A glycine, with no side chain to cover it, lies among the tyrosines, methionines and valines on the strands of this binding site. The target is a nonstructural protein from an unclassified Microvirus, possibly a single domain of it, and the binder is a 94-residue minibinder. The structures and binding effects described here are plausible, but all are computed rather than measured.

Target sequence: MTKYLYAIHDKLAGIYSAPFALNPKTAQRTFDFMAKERNEQDCKDQRIVYLGMYDDETGTIVMTDTITEVYDLEKEWGRKHEN

Starting binder: SLEELLEEIAEAFREWKKSGGFVIKETSAGIALYLSYDDEENAARVVVPVVVPDSNSSGALKIKVIELLVPLDEDPEEFAELILEEILKKRAEN

Here is the predicted structure of the unmutated complex.
């Protein structure tokens, strides 16, 4: 199965988390859960970046040449907690 | 088919417009689209990873990322054609 590799980037500290792999069909649910269930401080200055693809049957990794933001945890936390 | 891919991309854009927030769509061709809103440009921000041959390493693959800003009032079918054109352009460059 092909999984997508991501990391959480703390934009203030300039630090990337350990990479984690998700099924692309359910990745949005995982990101939305993070934004909904974390407190505000844990989402502040945080974004999720895309790193590449991982095939869990062959162990092969295909890397992006450009680390790209795919989910803004701070912004989505605000959106999910408005009202 | 190419027609199915175009329709899936157009539907991702329609779905995003209804959501107003964030959408990830994986098409049946295994192409993922990440749609979000760019506040500064007042536009849709679209990210599409594309697998291509690594020109620096024979037989290897790499991923190039398409990142675009698209007007909010863009027609979904024209959006789909734009995204497909960009995917094909990235593949042809390698």

Each variant is made from the best design so far, called the reference, and compared with it. Edits are always to the binder.

Were the binder to carry the edit glutamate 67 to aspartate, how would it fare?

Result: Likely on par with the reference. Both acids only graze the target's Thr68 from strand 4, so shortening the side chain seems to disturb little. Glu67 stays.

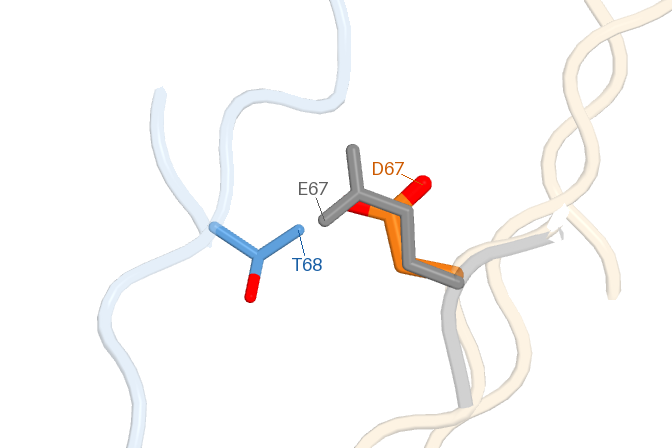
Glutamate 67 to aspartate beside target Thr68, with the old side chain gray, the new one orange and the target blue. In every panel, a dashed line is a polar contact in that particular model; the text follows the consensus of the predictions, so the two can differ.

Tighter or looser binding after serine 19 to lysine?

Result: Tighter, as predicted, and this variant becomes the reference. Ser19, on helix 1, only brushes target Arg79, whereas Lys19 makes a backbone hydrogen bond to it. Binder Phe22 also gains contact with target Asp72 and Glu76 while ceasing to pack against Gln28, and binder Tyr37 loses its backbone bond to target Lys75. The benefit may come from this local resettling.

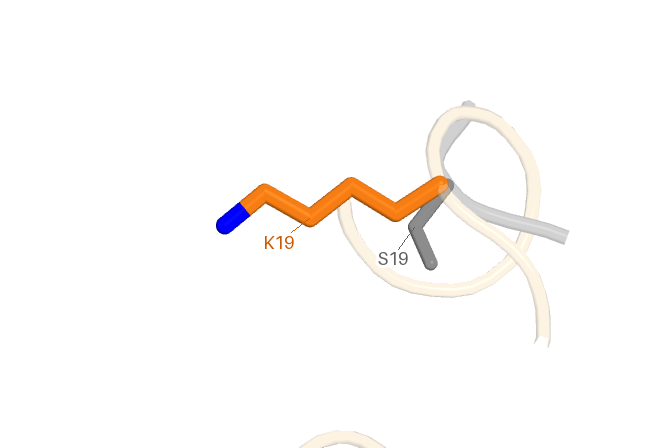
Serine 19 to lysine, with no target residue near enough to draw.

Is binding lost with isoleucine 24 to tyrosine plus valine 47 to arginine?

Result: Yes, predicted binding declines sharply. In the reference, Ile24 on strand 1 rests against target Ala27, Gln28 and Phe31, and Val47 on strand 3 against target Thr68. The variant cannot be placed reliably. Either larger side chain might crowd the interface, and neither is kept.

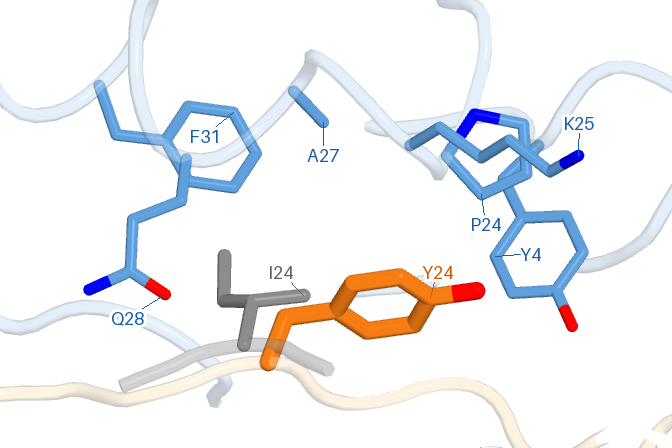
Isoleucine 24 to tyrosine near target Pro24, Ala27, Gln28 and Phe31.

How would the binder fare with tyrosine 34 to serine and isoleucine 63 to threonine?

Result: Likely far worse than the reference. On strand 2, Tyr34 hydrogen-bonds to target Tyr6 and lies against both Tyr6 and Val70, while serine reaches only Val70. On strand 4, Thr63 adds hydrogen bonds to target Thr64, but gives up isoleucine's packing with Tyr50, Gly52 and Met63 and its backbone bond to Asp65. Both edits remove nonpolar surface, so either could be responsible.

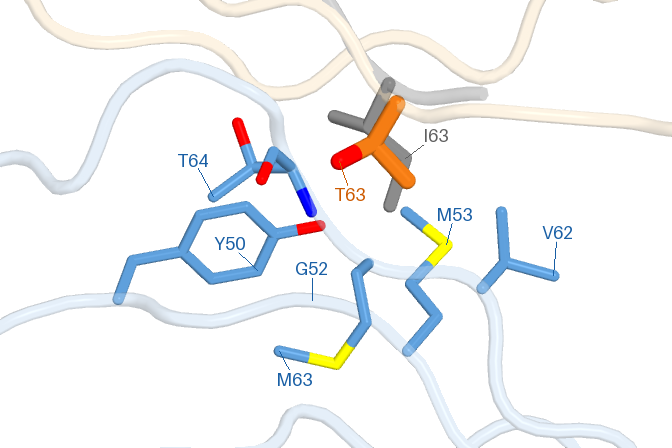
Isoleucine 63 to threonine among target Tyr50, Gly52, Met53 and Val62 through Thr64.

Tighter or looser binding after isoleucine 63 to phenylalanine?

Result: Much looser, by prediction. The ring still meets target Gly52, Met53, Val62 and Thr64, but loses Tyr50 and Met63, including the backbone pairing with Met63. Binder Val51 also parts from target Met53. This lone edit suggests that being hydrophobic is not enough, and that isoleucine's branched shape lets the strands pair closely.

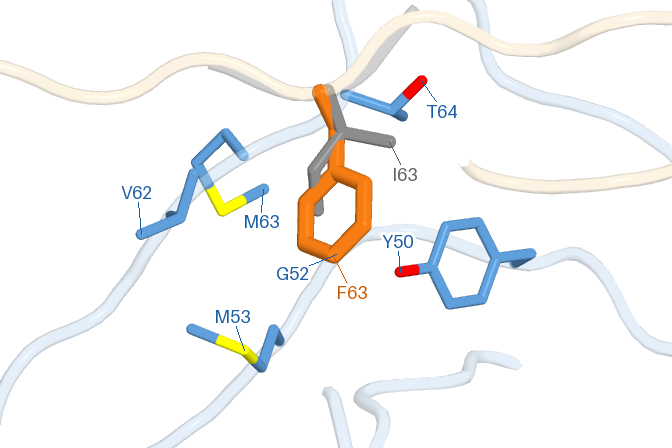
Isoleucine 63 to phenylalanine among target Tyr50, Gly52, Met53 and Val62 through Thr64.

Is binding lost with alanine 32 to aspartate plus isoleucine 63 to arginine?

Result: Yes, modelled binding falls steeply. Asp32, on strand 2, retains alanine's contact with target Tyr4 and adds a hydrogen bond. Arg63 loses the backbone pairing with target Met63 and Asp65, along with packing against Tyr50, Gly52 and Met63. A long, charged side chain probably suits this patch poorly, though the aspartate may contribute.

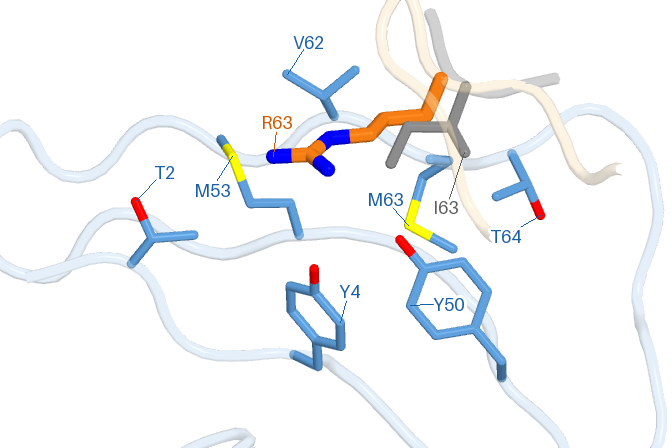
Isoleucine 63 to arginine near target Tyr4, Tyr50, Met53 and Val62 through Thr64.

Were the binder to carry valine 65 to threonine, how would it compare?

Result: Likely level with the reference, which keeps Val65. Threonine, similar in shape, preserves this strand 4 contact with target Thr68 and adds a hydrogen bond to Thr64, with no evident benefit.

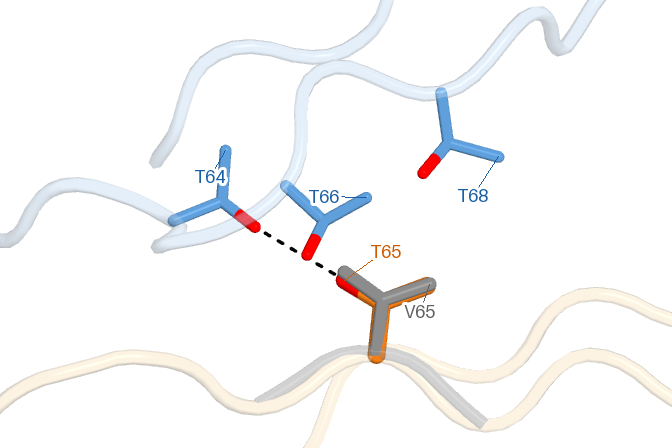
Valine 65 to threonine beside target Thr64, Thr66 and Thr68.

Tighter or looser binding after leucine 61 to phenylalanine and glutamate 67 to serine?

Result: Far looser binding is expected. Leu61, on strand 4, sits against target Val62, which Phe61 merely skims, and Ser67 makes no lasting contact. Hydrogen bonds also disappear between binder Phe22, Arg45 and Ile63 and target Glu76, Glu69 and Met63, respectively. The ring may unsettle the wider interface, but its effect is not isolated.

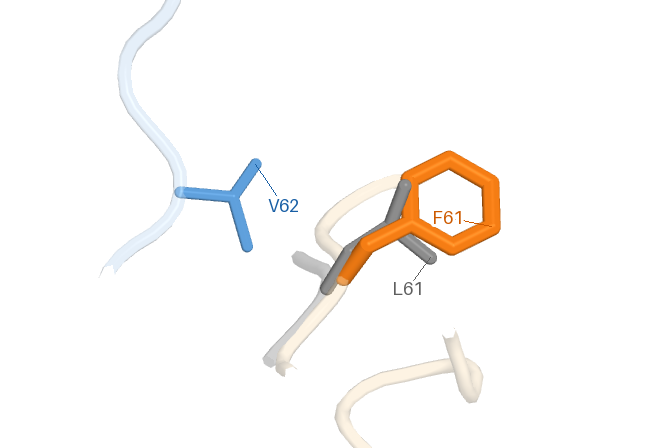
Leucine 61 to phenylalanine beside target Val62.

Is binding lost with phenylalanine 22 to valine plus valine 65 to aspartate?

Result: Yes, computed binding declines. From strand 1, Phe22 spreads across target Val70, Tyr71, Asp72, Lys75 and Glu76, of which valine reaches only Tyr71 and Glu76. Asp65 trades packing against target Thr68 for hydrogen bonds to Thr64 and Thr68. The new bonds apparently fail to repay the lost packing.

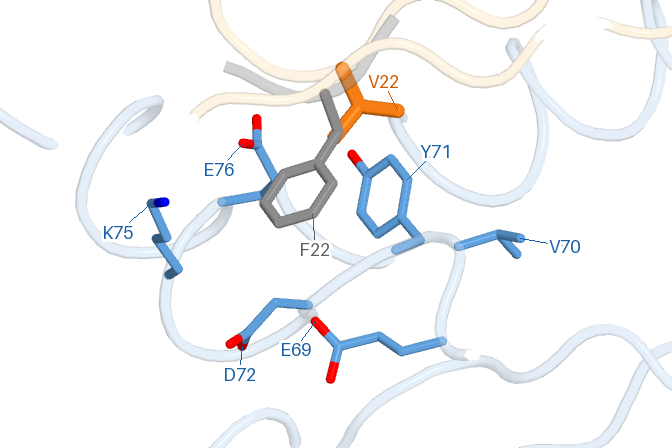
Phenylalanine 22 to valine near target Val70, Tyr71, Asp72, Lys75 and Glu76.

How would the binder fare with tyrosine 34 to arginine?

Result: Likely far worse than the reference. No dependable bound arrangement emerges. Tyr34 offers target Tyr6 and Val70 a flat ring with a hydrogen-bonding tip, and a flexible, charged side chain is presumably a poor substitute.

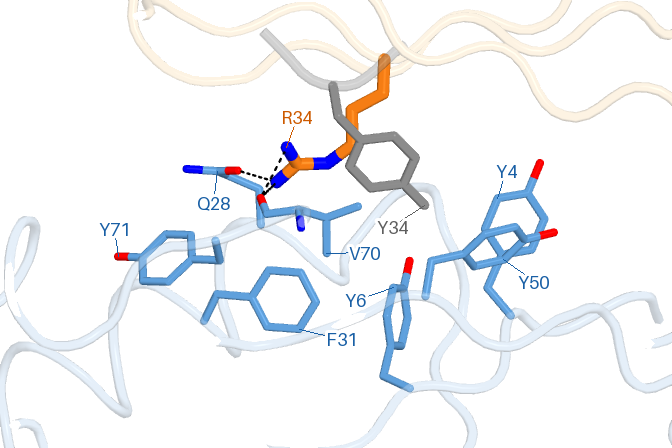
Tyrosine 34 to arginine near target Tyr4, Tyr6, Tyr50 and Val70.

Tighter or looser binding after aspartate 39 to arginine?

Result: Neither, really, in the prediction. This loop residue loses its salt bridge to target Lys75, and arginine finds no stable partner. The bridge may be worth little, as is common where water competes for the charges. Asp39 stays.

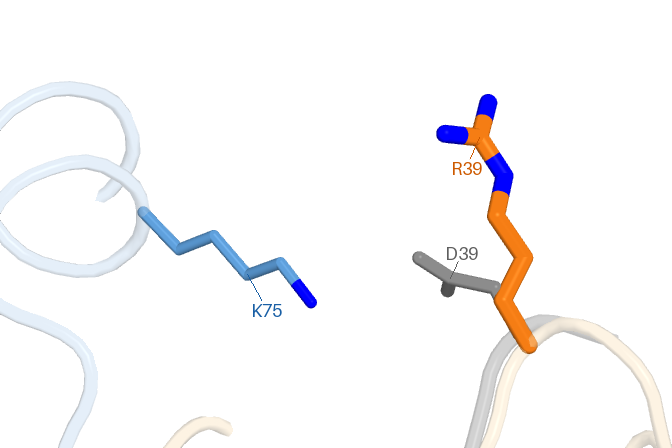
Aspartate 39 to arginine beside target Lys75.

Is binding lost with asparagine 56 to glycine?

Result: No, it is predicted to be preserved. Neither residue holds a contact with the target from this loop, which probably explains the tolerance. The reference is unchanged.

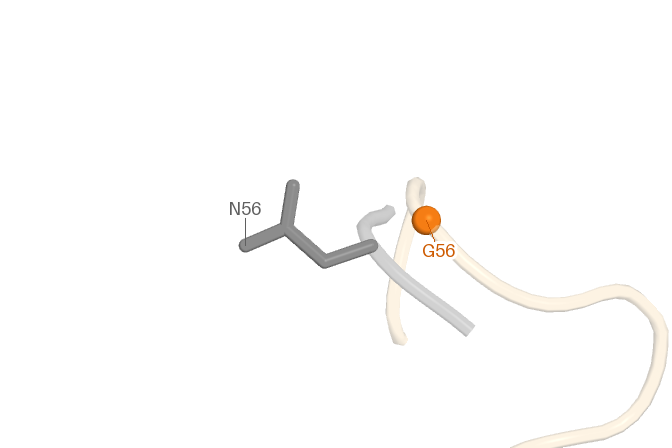
Asparagine 56 to glycine, with no target residue near enough to draw.

Were the binder to carry phenylalanine 22 to leucine and lysine 62 to threonine, how would it fare?

Result: Likely worse than the reference. Leu22 keeps the backbone bond to target Gln28, but its packing shrinks to Tyr71 alone. On strand 4, Thr62 replaces lysine's glancing contacts with a hydrogen bond to the backbone of target Met63. As with valine, losing the ring at position 22 is a plausible but unisolated cause.

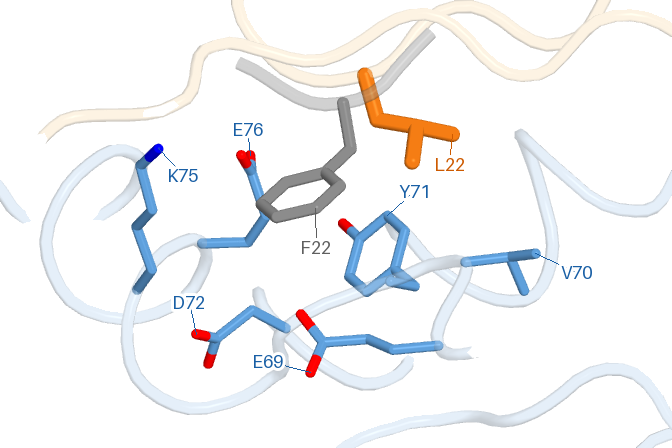
Phenylalanine 22 to leucine near target Val70, Tyr71, Asp72, Lys75 and Glu76.

Tighter or looser binding after phenylalanine 22 to leucine and isoleucine 24 to leucine?

Result: Much looser, as modelled. Both leucines keep backbone bonds to target Gln28. However, Leu22 packs only against target Gln28 and Tyr71, and Leu24 loses isoleucine's packing altogether. Binder Lys19 also lets go of target Arg79. The drop is larger than when Leu22 is paired with Thr62, suggesting that the accompanying edit matters.

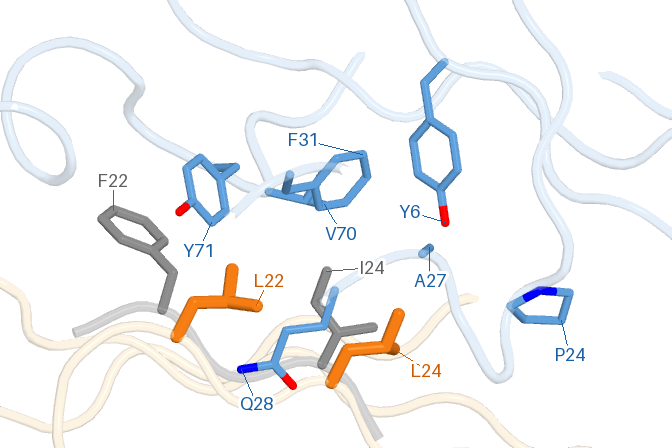
Phenylalanine 22 to leucine and isoleucine 24 to leucine near target Ala27, Gln28, Phe31, Val70 and Tyr71.

Is binding lost with arginine 45 to phenylalanine?

Result: Yes, a large decline is predicted. Arg45, on strand 3, donates a hydrogen bond to the backbone of target Glu69, which a phenyl ring cannot do. That loss may be the cause, though the variant's placement is too uncertain to show new contacts.

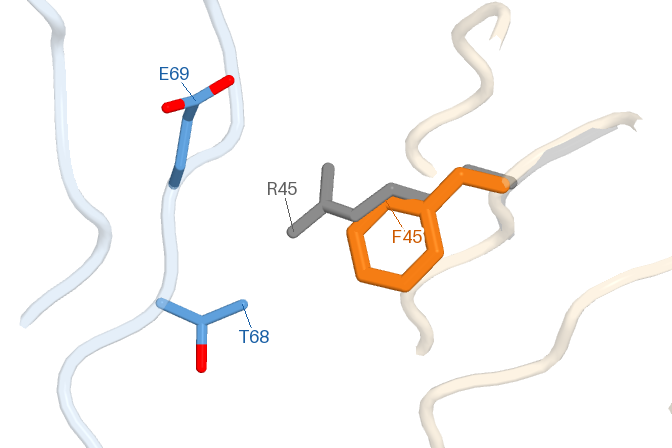
Arginine 45 to phenylalanine, overlaid on the reference's pose, beside target Thr68 and Glu69.

How would the binder fare with isoleucine 24 to alanine and leucine 61 to glutamate?

Result: Likely better than the reference, and both edits are carried forward. Ala24 stays in contact with target Gln28 but leaves Ala27 and Phe31, while Glu61 only grazes target Val62. Binder Phe22 shifts from target Val70 and Asp72 to Gln28 and Phe31, and binder Lys19 exchanges its bond to target Arg79 for a salt bridge with Asp32. The small alanine may make room for this rearrangement, but neither edit can be credited alone.

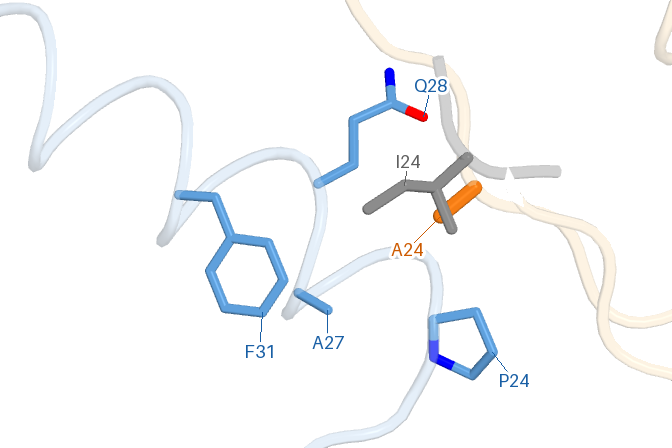
Isoleucine 24 to alanine beside target Pro24, Ala27, Gln28 and Phe31.

Tighter or looser binding after arginine 45 to histidine and isoleucine 63 to tyrosine?

Result: Far looser, by prediction, with no trustworthy model of the complex. Histidine may be too short to reach the backbone of target Glu69, and tyrosine too bulky for isoleucine's place over target Gly52. Either reading fits the earlier variants at these positions.

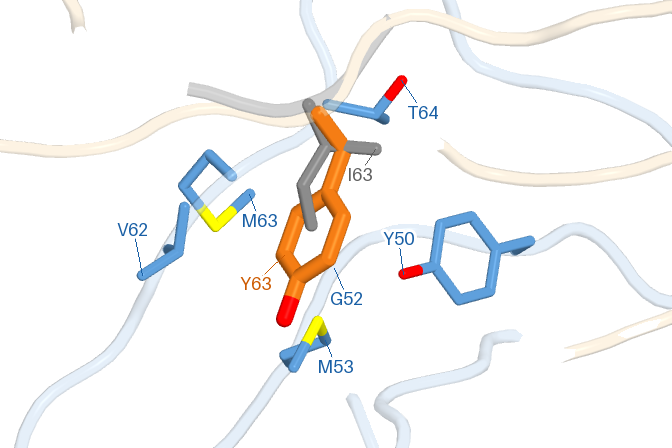
Isoleucine 63 to tyrosine, overlaid on the reference's pose, among target Tyr50, Gly52, Met53 and Val62 through Thr64.

The best design overall carries serine 19 to lysine, isoleucine 24 to alanine and leucine 61 to glutamate. It is predicted to bind better than the starting binder, and its interface is modelled with confidence.

Final binder: SLEELLEEIAEAFREWKKKGGFVAKETSAGIALYLSYDDEENAARVVVPVVVPDSNSSGAEKIKVIELLVPLDEDPEEFAELILEEILKKRAEN

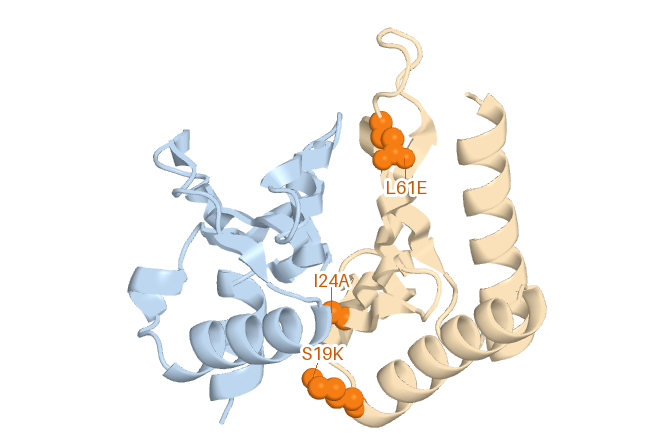
The final complex, with the target pale blue, the binder pale orange and the side chains changed from the start as orange spheres.

The predictions favor a binder that pairs a strand with the target's backbone at Met63 and Asp65 and sets Ile63 against the target's patch of Tyr50, Gly52, Met53 and Val62. They also favor binder Tyr34, whose ring and hydroxyl suit target Tyr6, and binder Arg45, a long hydrogen-bond donor for the backbone of target Glu69. Single edits support each of these three choices.

Near the target's helices, the favored binder has lysine at 19 and, on the evidence of paired edits, an aromatic ring at 22 and a small alanine at 24, the last accompanied by glutamate at 61 on strand 4. Binder positions 39, 56 and 67 tolerate the single edits tried, and 65 accepts threonine in place of valine. The predictions disfavor aromatic, polar or charged replacements for Ile63, removing the rings at 22 or 34, and giving up close packing for extra hydrogen bonds.